The target is a winged helix-turn-helix transcriptional regulator from the Asgard group.

Target sequence: MSDEDLEAWRKRALEKNPQRDPLDEHRRALRAMQNPIRREIISMLKEEALSTDELAKSLNLDEKTLQYHLQFLKDIFFIKIEGNIVDLTPPGVAYARKVLE

Starting nanobody binder, numbered sequentially along the chain: QWQLVESGGGLVQAGGSLRLSCTASGFTVSSKIMGWYRQTAGNEREWVAFISLLGLTNYADSVKGRFTISRDNAKNTVYLQMNSLKPEDTAVYYCAAKIFRGRGSIRTGELYWGQGTPVTVSS

Here is the predicted structure of the unmutated complex.
Amino acid sequence: MSDEDLEAWRKRALEKNPQRDPLDEHRRALRAMQNPIRREIISMLKEEALSTDELAKSLNLDEKTLQYHLQFLKDIFFIKIEGNIVDLTPPGVAYARKVLE
Amino acid sequence: QWQLVESGGGLVQAGGSLRLSCTASGFTVSSKIMGWYRQTAGNEREWVAFISLLGLTNYADSVKGRFTISRDNAKNTVYLQMNSLKPEDTAVYYCAAKIFRGRGSIRTGELYWGQGTPVTVSS
């Protein structure tokens, strides 16, 4: 993913919801990513999308606990979920590359 | 190609300690979720511990506080330190790496296994 792709995503997101506050979202992302389980989820998704079942199994989490963490990642726009499949958004990819290696 | 070689098993008295080693070749241990499993005759393999990509560790309730999983990336080796061993810990211990097969929604997590190292804890 290029820097151009990330900027395009940000412009589309703001157009869809002009009430978004980028500074507040940044602060929320910093807090959300202090949790080691959420960092592990992003690191696992760095290579490819994974199912919710596979994420839960790989990290030894029950479904309720996994959904709790996924909601935080969704709220900061780091992931998208289609059916059972979880994948990184452009911001999620940027975080994984800049912070997690 | 890929190989996991466990070592360090043996016979030990209850209350004793052993350290198991799992040396990988063909991949870097930090690139996979690595785990230890154990198996008694006639039963399915039981998860014991894992160490994640970023070093998060987790343990089965039956071993928590007694066993410690760790990783030495320079030696490409994962360890299981087993303290306060009980006869119930008697099993063949297997190292495993989590791999994902398939594409998108059909990707399935599978375990790539070592050959195992036997541990016997006598009372």

All structures and changes in binding below are computed predictions, not measurements.

## Mutant 1: position 107

In the binder's CDR3, R107 rests against target E48 and forms a salt bridge with it. How would you rate R to G at position 107: helps, hurts, or neutral?

Prediction: Helps, by a wide margin. G107 makes a backbone-to-backbone hydrogen bond with target A49. Binder G55 and N58 gain contacts with target E40 and N60, binder F100 trades target L50 and E54 for E47, and binder G109 loses its bond to E54. Removing the side chain probably lets the backbone approach A49. This mutant becomes the parent sequence, the baseline for the next swap.

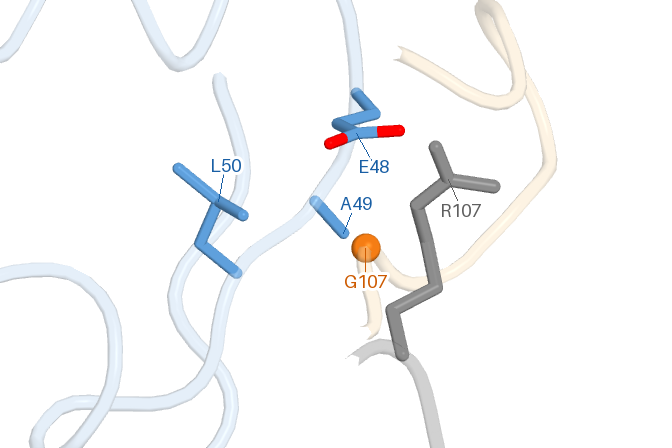
R to G at position 107, with the old side chain in gray, the new residue in orange, and target E48, A49 and L50 in blue. In every panel, a dashed line is a polar contact in that particular model; the description keeps to bonds found in a majority of the models.

## Mutant 2: positions 99 and 102

Binder I99 only grazes target E48, while binder G102 brushes E47 and E48. Which word describes the binding consequence of I to N at position 99 together with G to K at position 102?

Prediction: Decline, and a steep one. No reliable bound structure emerges, and this pair cannot tell us which swap is responsible. Neither is kept.

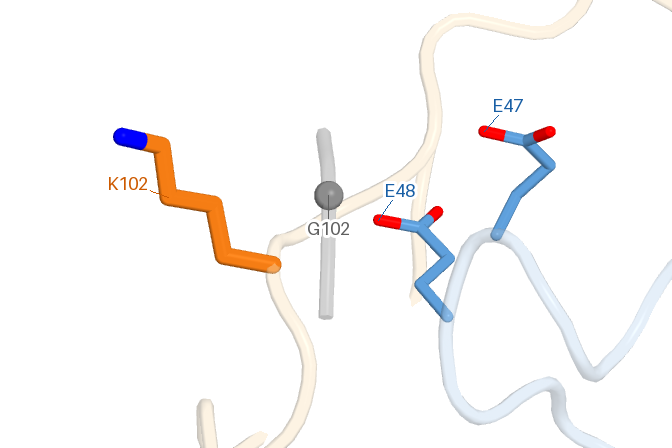
G to K at position 102, beside target E47 and E48.

## Mutant 3: position 109

Binder G109 makes only glancing contact with target E54. Is G to L at position 109 worth synthesizing for tighter binding?

Prediction: No, it probably binds far worse. Its placement on the target is uncertain. The loop may need glycine's small size or unusual backbone freedom here, and the parent sequence keeps G109.

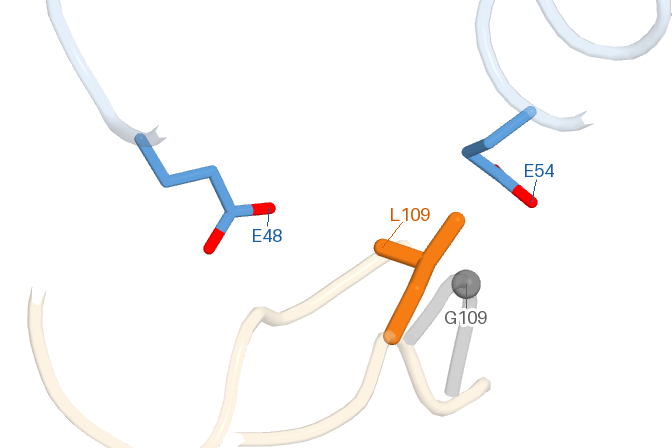
G to L at position 109, laid onto the parent's pose near target E48 and E54.

## Mutant 4: position 101

Binder R101 hydrogen-bonds through its backbone to target E48. Plainly put, does R to T at position 101 help or harm binding?

Prediction: Neither, really. T101 keeps the backbone bond and adds a side-chain hydrogen bond to E48, which may only offset the cost of displacing water. R101 stays.

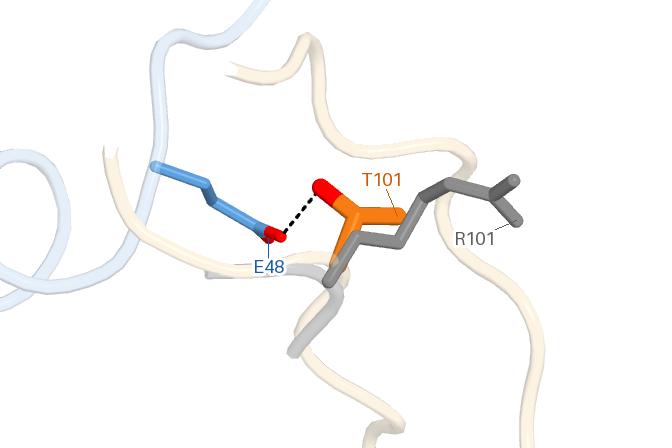
R to T at position 101, next to target E48.

## Mutant 5: positions 100 and 105

Binder F100 lies against target E47 and E48, and binder S105 pairs backbones with target A49. Which label fits F to I at position 100 plus S to R at position 105: beneficial, detrimental, or neutral?

Prediction: Beneficial. Both positions keep their contacts. Elsewhere, binder N58 gains a hydrogen bond to the backbone of target L59, and the backbone of binder Y59 gains one to target N60. The binder may settle more snugly, though this mutant alone cannot credit either swap. Both enter the parent sequence.

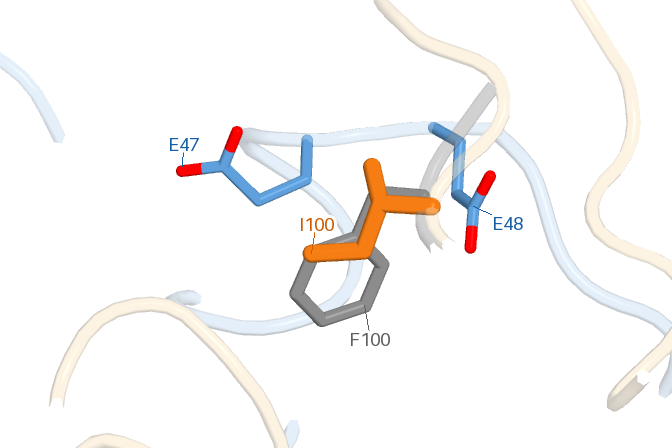
F to I at position 100, with target E47 and E48.

## Mutant 6: position 100

Binder I100 now sits against target E47 and E48. Does I to T at position 100 rate as helpful, hurtful, or neutral?

Prediction: Neutral. T100 touches the same glutamates, perhaps because threonine shares isoleucine's branched shape. Binder G102 gains a backbone bond with target E47, while the newly gained bonds of binder N58 and Y59 disappear and binder L56 leaves target I37. The parent sequence retains I100.

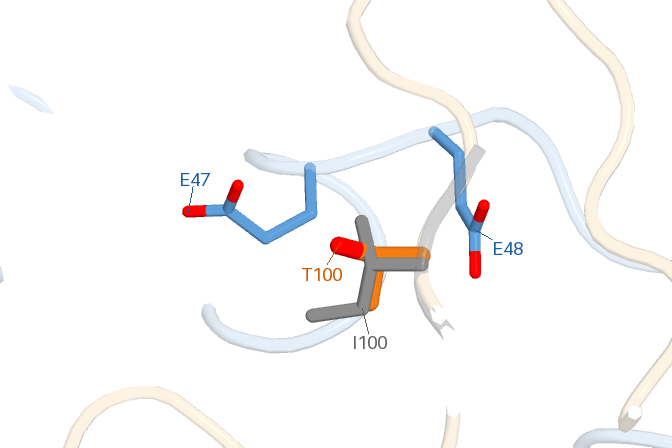
I to T at position 100, with target E47 and E48.

## Mutant 7: position 107

Binder G107 shares a backbone hydrogen bond with target A49. What follows for binding from G to M at position 107?

Prediction: Decline, a large one. The complex cannot be modelled with confidence. Like the original arginine, methionine probably crowds a spot where the backbones need to meet. G107 stays.

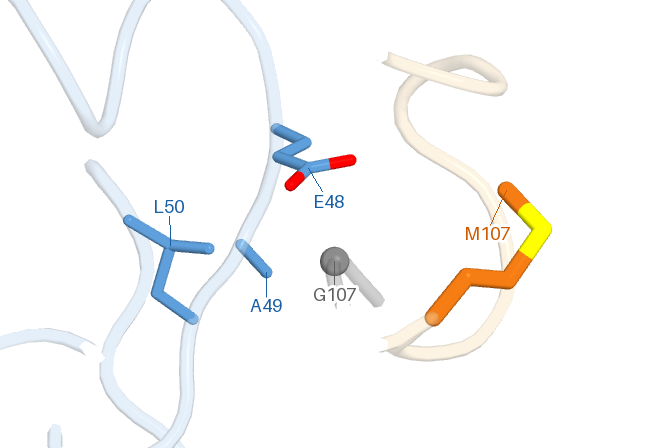
G to M at position 107, near target E48, A49 and L50.

## Mutant 8: position 102

Binder G102 lightly brushes the target's acidic E47 and E48. If tighter binding is the goal, is G to R at position 102 worth making?

Prediction: No, binding is expected to be much weaker. R102 forms a salt bridge with E48, and binder F50 and S52 gain contacts with target L59 and E40. However, binder G55 and L56 lose their backbone bonds to E40, and binder N58 comes away from target N60. Fitting arginine in seems to shift the binder at CDR2's expense, so the swap is dropped.

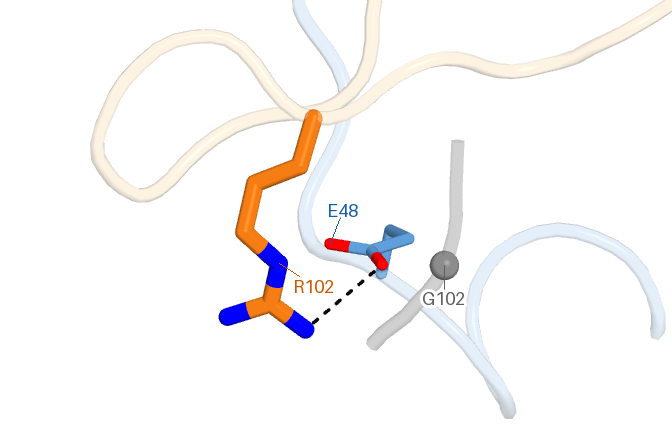
G to R at position 102 beside target E48, with the parent laid onto the mutant's pose.

## Mutant 9: position 56

In CDR2, binder L56 leans on target I37 and E40 and bonds to E40 through its backbone. Does L to M at position 56 help or harm?

Prediction: Neither, to speak of. M56 preserves those contacts and reaches target L59, while binder Y59 loses its bond to target N60. The similarly sized hydrophobic side chains appear interchangeable. L56 remains.

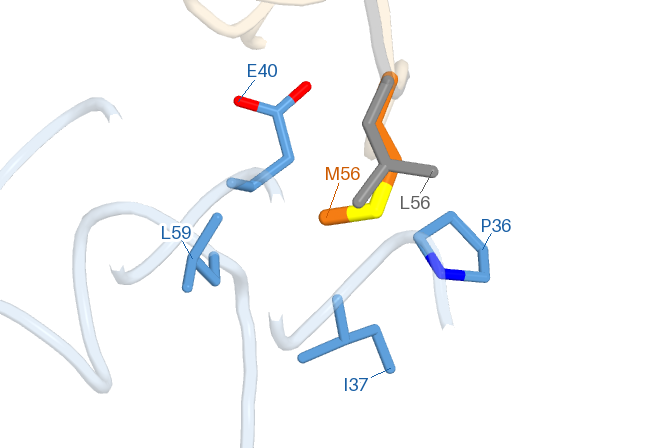
L to M at position 56, among target P36, I37, E40 and L59.

## Mutant 10: position 103

Binder R103 hydrogen-bonds to the backbone of target L45, pairs backbones with E47, and forms a salt bridge with D87. Is R to Q at position 103 beneficial, detrimental, or neutral?

Prediction: Strongly detrimental. There is no dependable bound arrangement to inspect. Glutamine may fit this site poorly despite its ability to form hydrogen bonds. The parent sequence is unchanged.

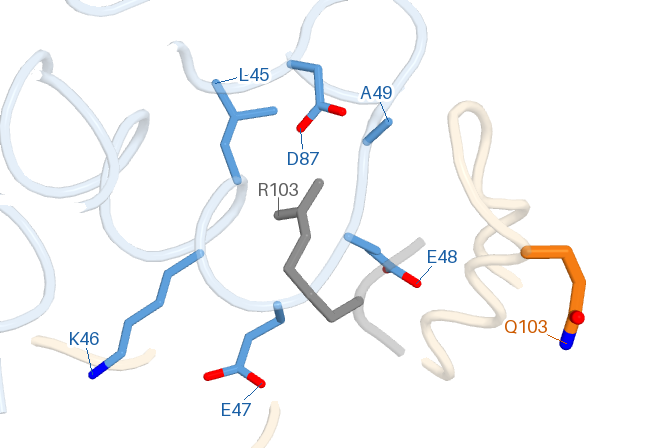
R to Q at position 103, laid onto the parent's pose near target L45, E47 and D87.

## Mutant 11: position 103

Binder R103 still engages target L45, E47 and D87. How would you rate R to K at position 103: helps, hurts, or neutral?

Prediction: Hurts, severely. Again the binder cannot be placed reliably. Lysine preserves the positive charge, so charge alone appears insufficient here. R103 is kept.

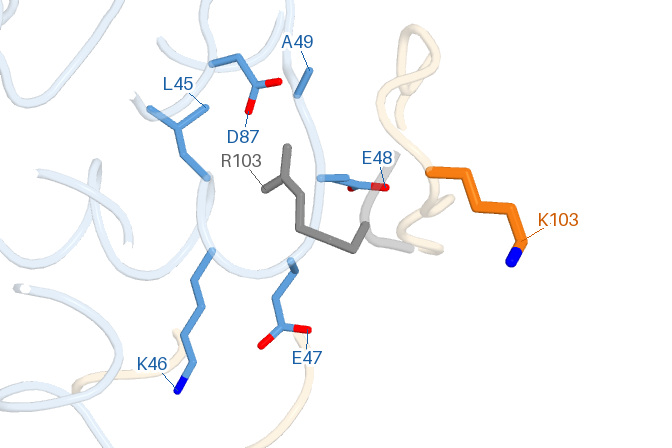
R to K at position 103, laid onto the parent's pose near target L45, E47 and D87.

## Mutant 12: position 52

Binder S52, in CDR2, sits against target E40. What verdict sums up the effect of S to L at position 52 on binding?

Prediction: Improvement. L52 holds the E40 contact and extends to target L59, and binder N58 gains a hydrogen bond to the backbone of target S58. Leucine likely covers hydrophobic surface that serine is too short to reach. The swap joins the parent sequence.

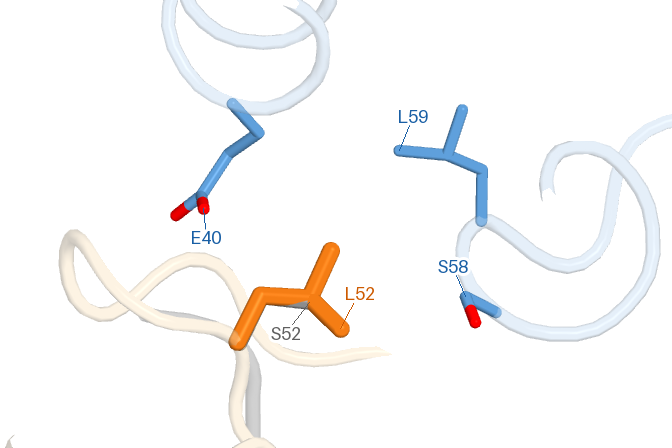
S to L at position 52, with target E40, S58 and L59.

## Mutant 13: position 105

Binder R105 pairs its backbone with that of target A49. Is the reversal, R to S at position 105, worth synthesizing for tighter binding?

Prediction: Probably not; modelled binding looks unchanged. S105 makes the same backbone bond, so the side chain seems to matter little. This suggests that position 100 drove the gain in mutant 5. The parent sequence keeps R105.

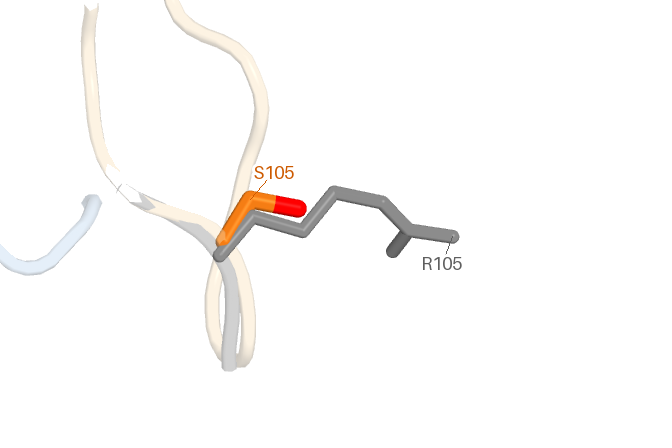
R to S at position 105, with no target residue close enough to be drawn.

## Mutant 14: position 54

Binder L54 nestles against R39, E40 and S43 on a target helix, its backbone bonding to E40. In plain terms, does L to N at position 54 help or harm?

Prediction: Harms, greatly. No convincing complex is found. Polar asparagine is probably a poor substitute for leucine's hydrophobic packing along the helix. L54 stays.

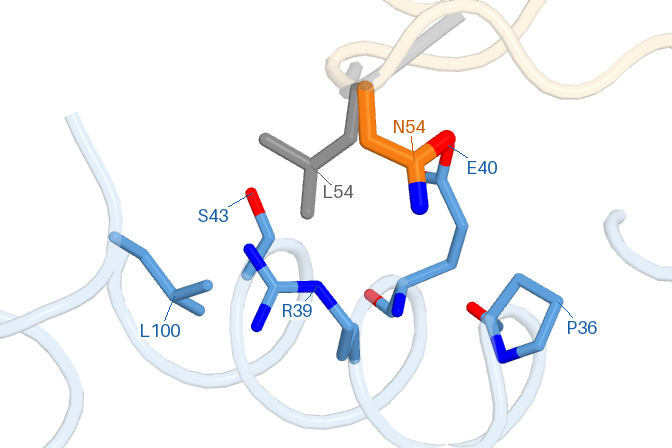
L to N at position 54, laid onto the parent's pose near target R39, E40 and S43.

## Mutant 15: position 107

Binder G107 retains its backbone bond with target A49. Would you label G to K at position 107 beneficial, detrimental, or neutral?

Prediction: Highly detrimental. K107 only skims target E48 and E54, and both it and binder R105 lack the bond to A49. Binder N58 loses its bond to target S58, although binder G109 regains one to E54. A long side chain again seems to hold the backbones apart. The swap is discarded.

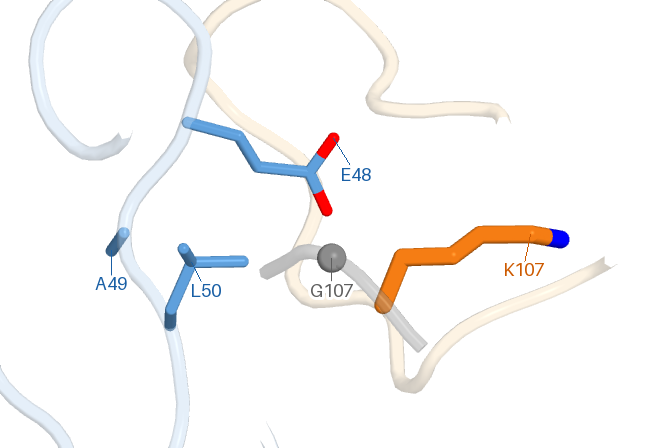
G to K at position 107, near target E48, A49 and L50.

## Mutant 16: position 103

Binder R103 reaches target L45 and D87 with its side chain and E47 with its backbone. What change in binding comes from R to H at position 103?

Prediction: None, or close to it. H103 keeps only the E47 bond, so the salt bridge appears dispensable. The contacts do not explain why histidine is tolerated when glutamine and lysine are not. R103 remains.

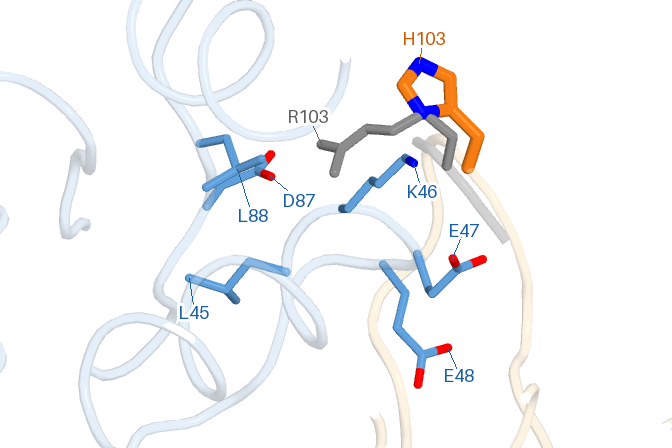
R to H at position 103, near target L45, E47, D87 and L88.

## What this target wants

The best design carries S to L at position 52, F to I at position 100, S to R at position 105 and R to G at position 107. It is predicted to bind far better than the start, with a confidently modelled interface.

Final sequence: QWQLVESGGGLVQAGGSLRLSCTASGFTVSSKIMGWYRQTAGNEREWVAFILLLGLTNYADSVKGRFTISRDNAKNTVYLQMNSLKPEDTAVYYCAAKIIRGRGRIGTGELYWGQGTPVTVSS

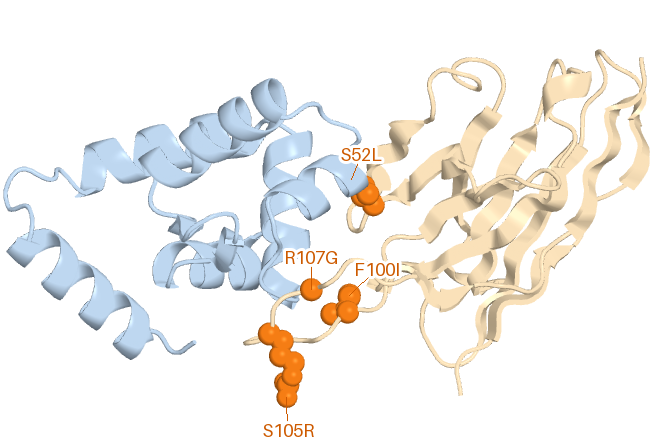
The whole final complex, with the target in pale blue, the binder in pale orange, and side chains that differ from the start as orange spheres.

The predictions favor a hydrophobic CDR2 against the target's helices: leucine at binder positions 52 and 54, and leucine or methionine at 56, with the backbone of 53 to 56 bonding to target E40. Nearby, binder W47, N58 and Y59 meet target N60.

In CDR3, they favor close backbone pairing with the target loop around E48 and A49. That calls for glycine at binder position 107, with glycine also preferred at 102 and 109, isoleucine or threonine at 100, and arginine or histidine at 103. Positions 101 and 105 bond through their backbones and tolerate the small polar residues tried.

They argue against bulky replacements for those glycines, asparagine at 54, and glutamine or lysine at 103. Although this face of the target is acidic, added positive charge is no dependable route to tighter predicted binding.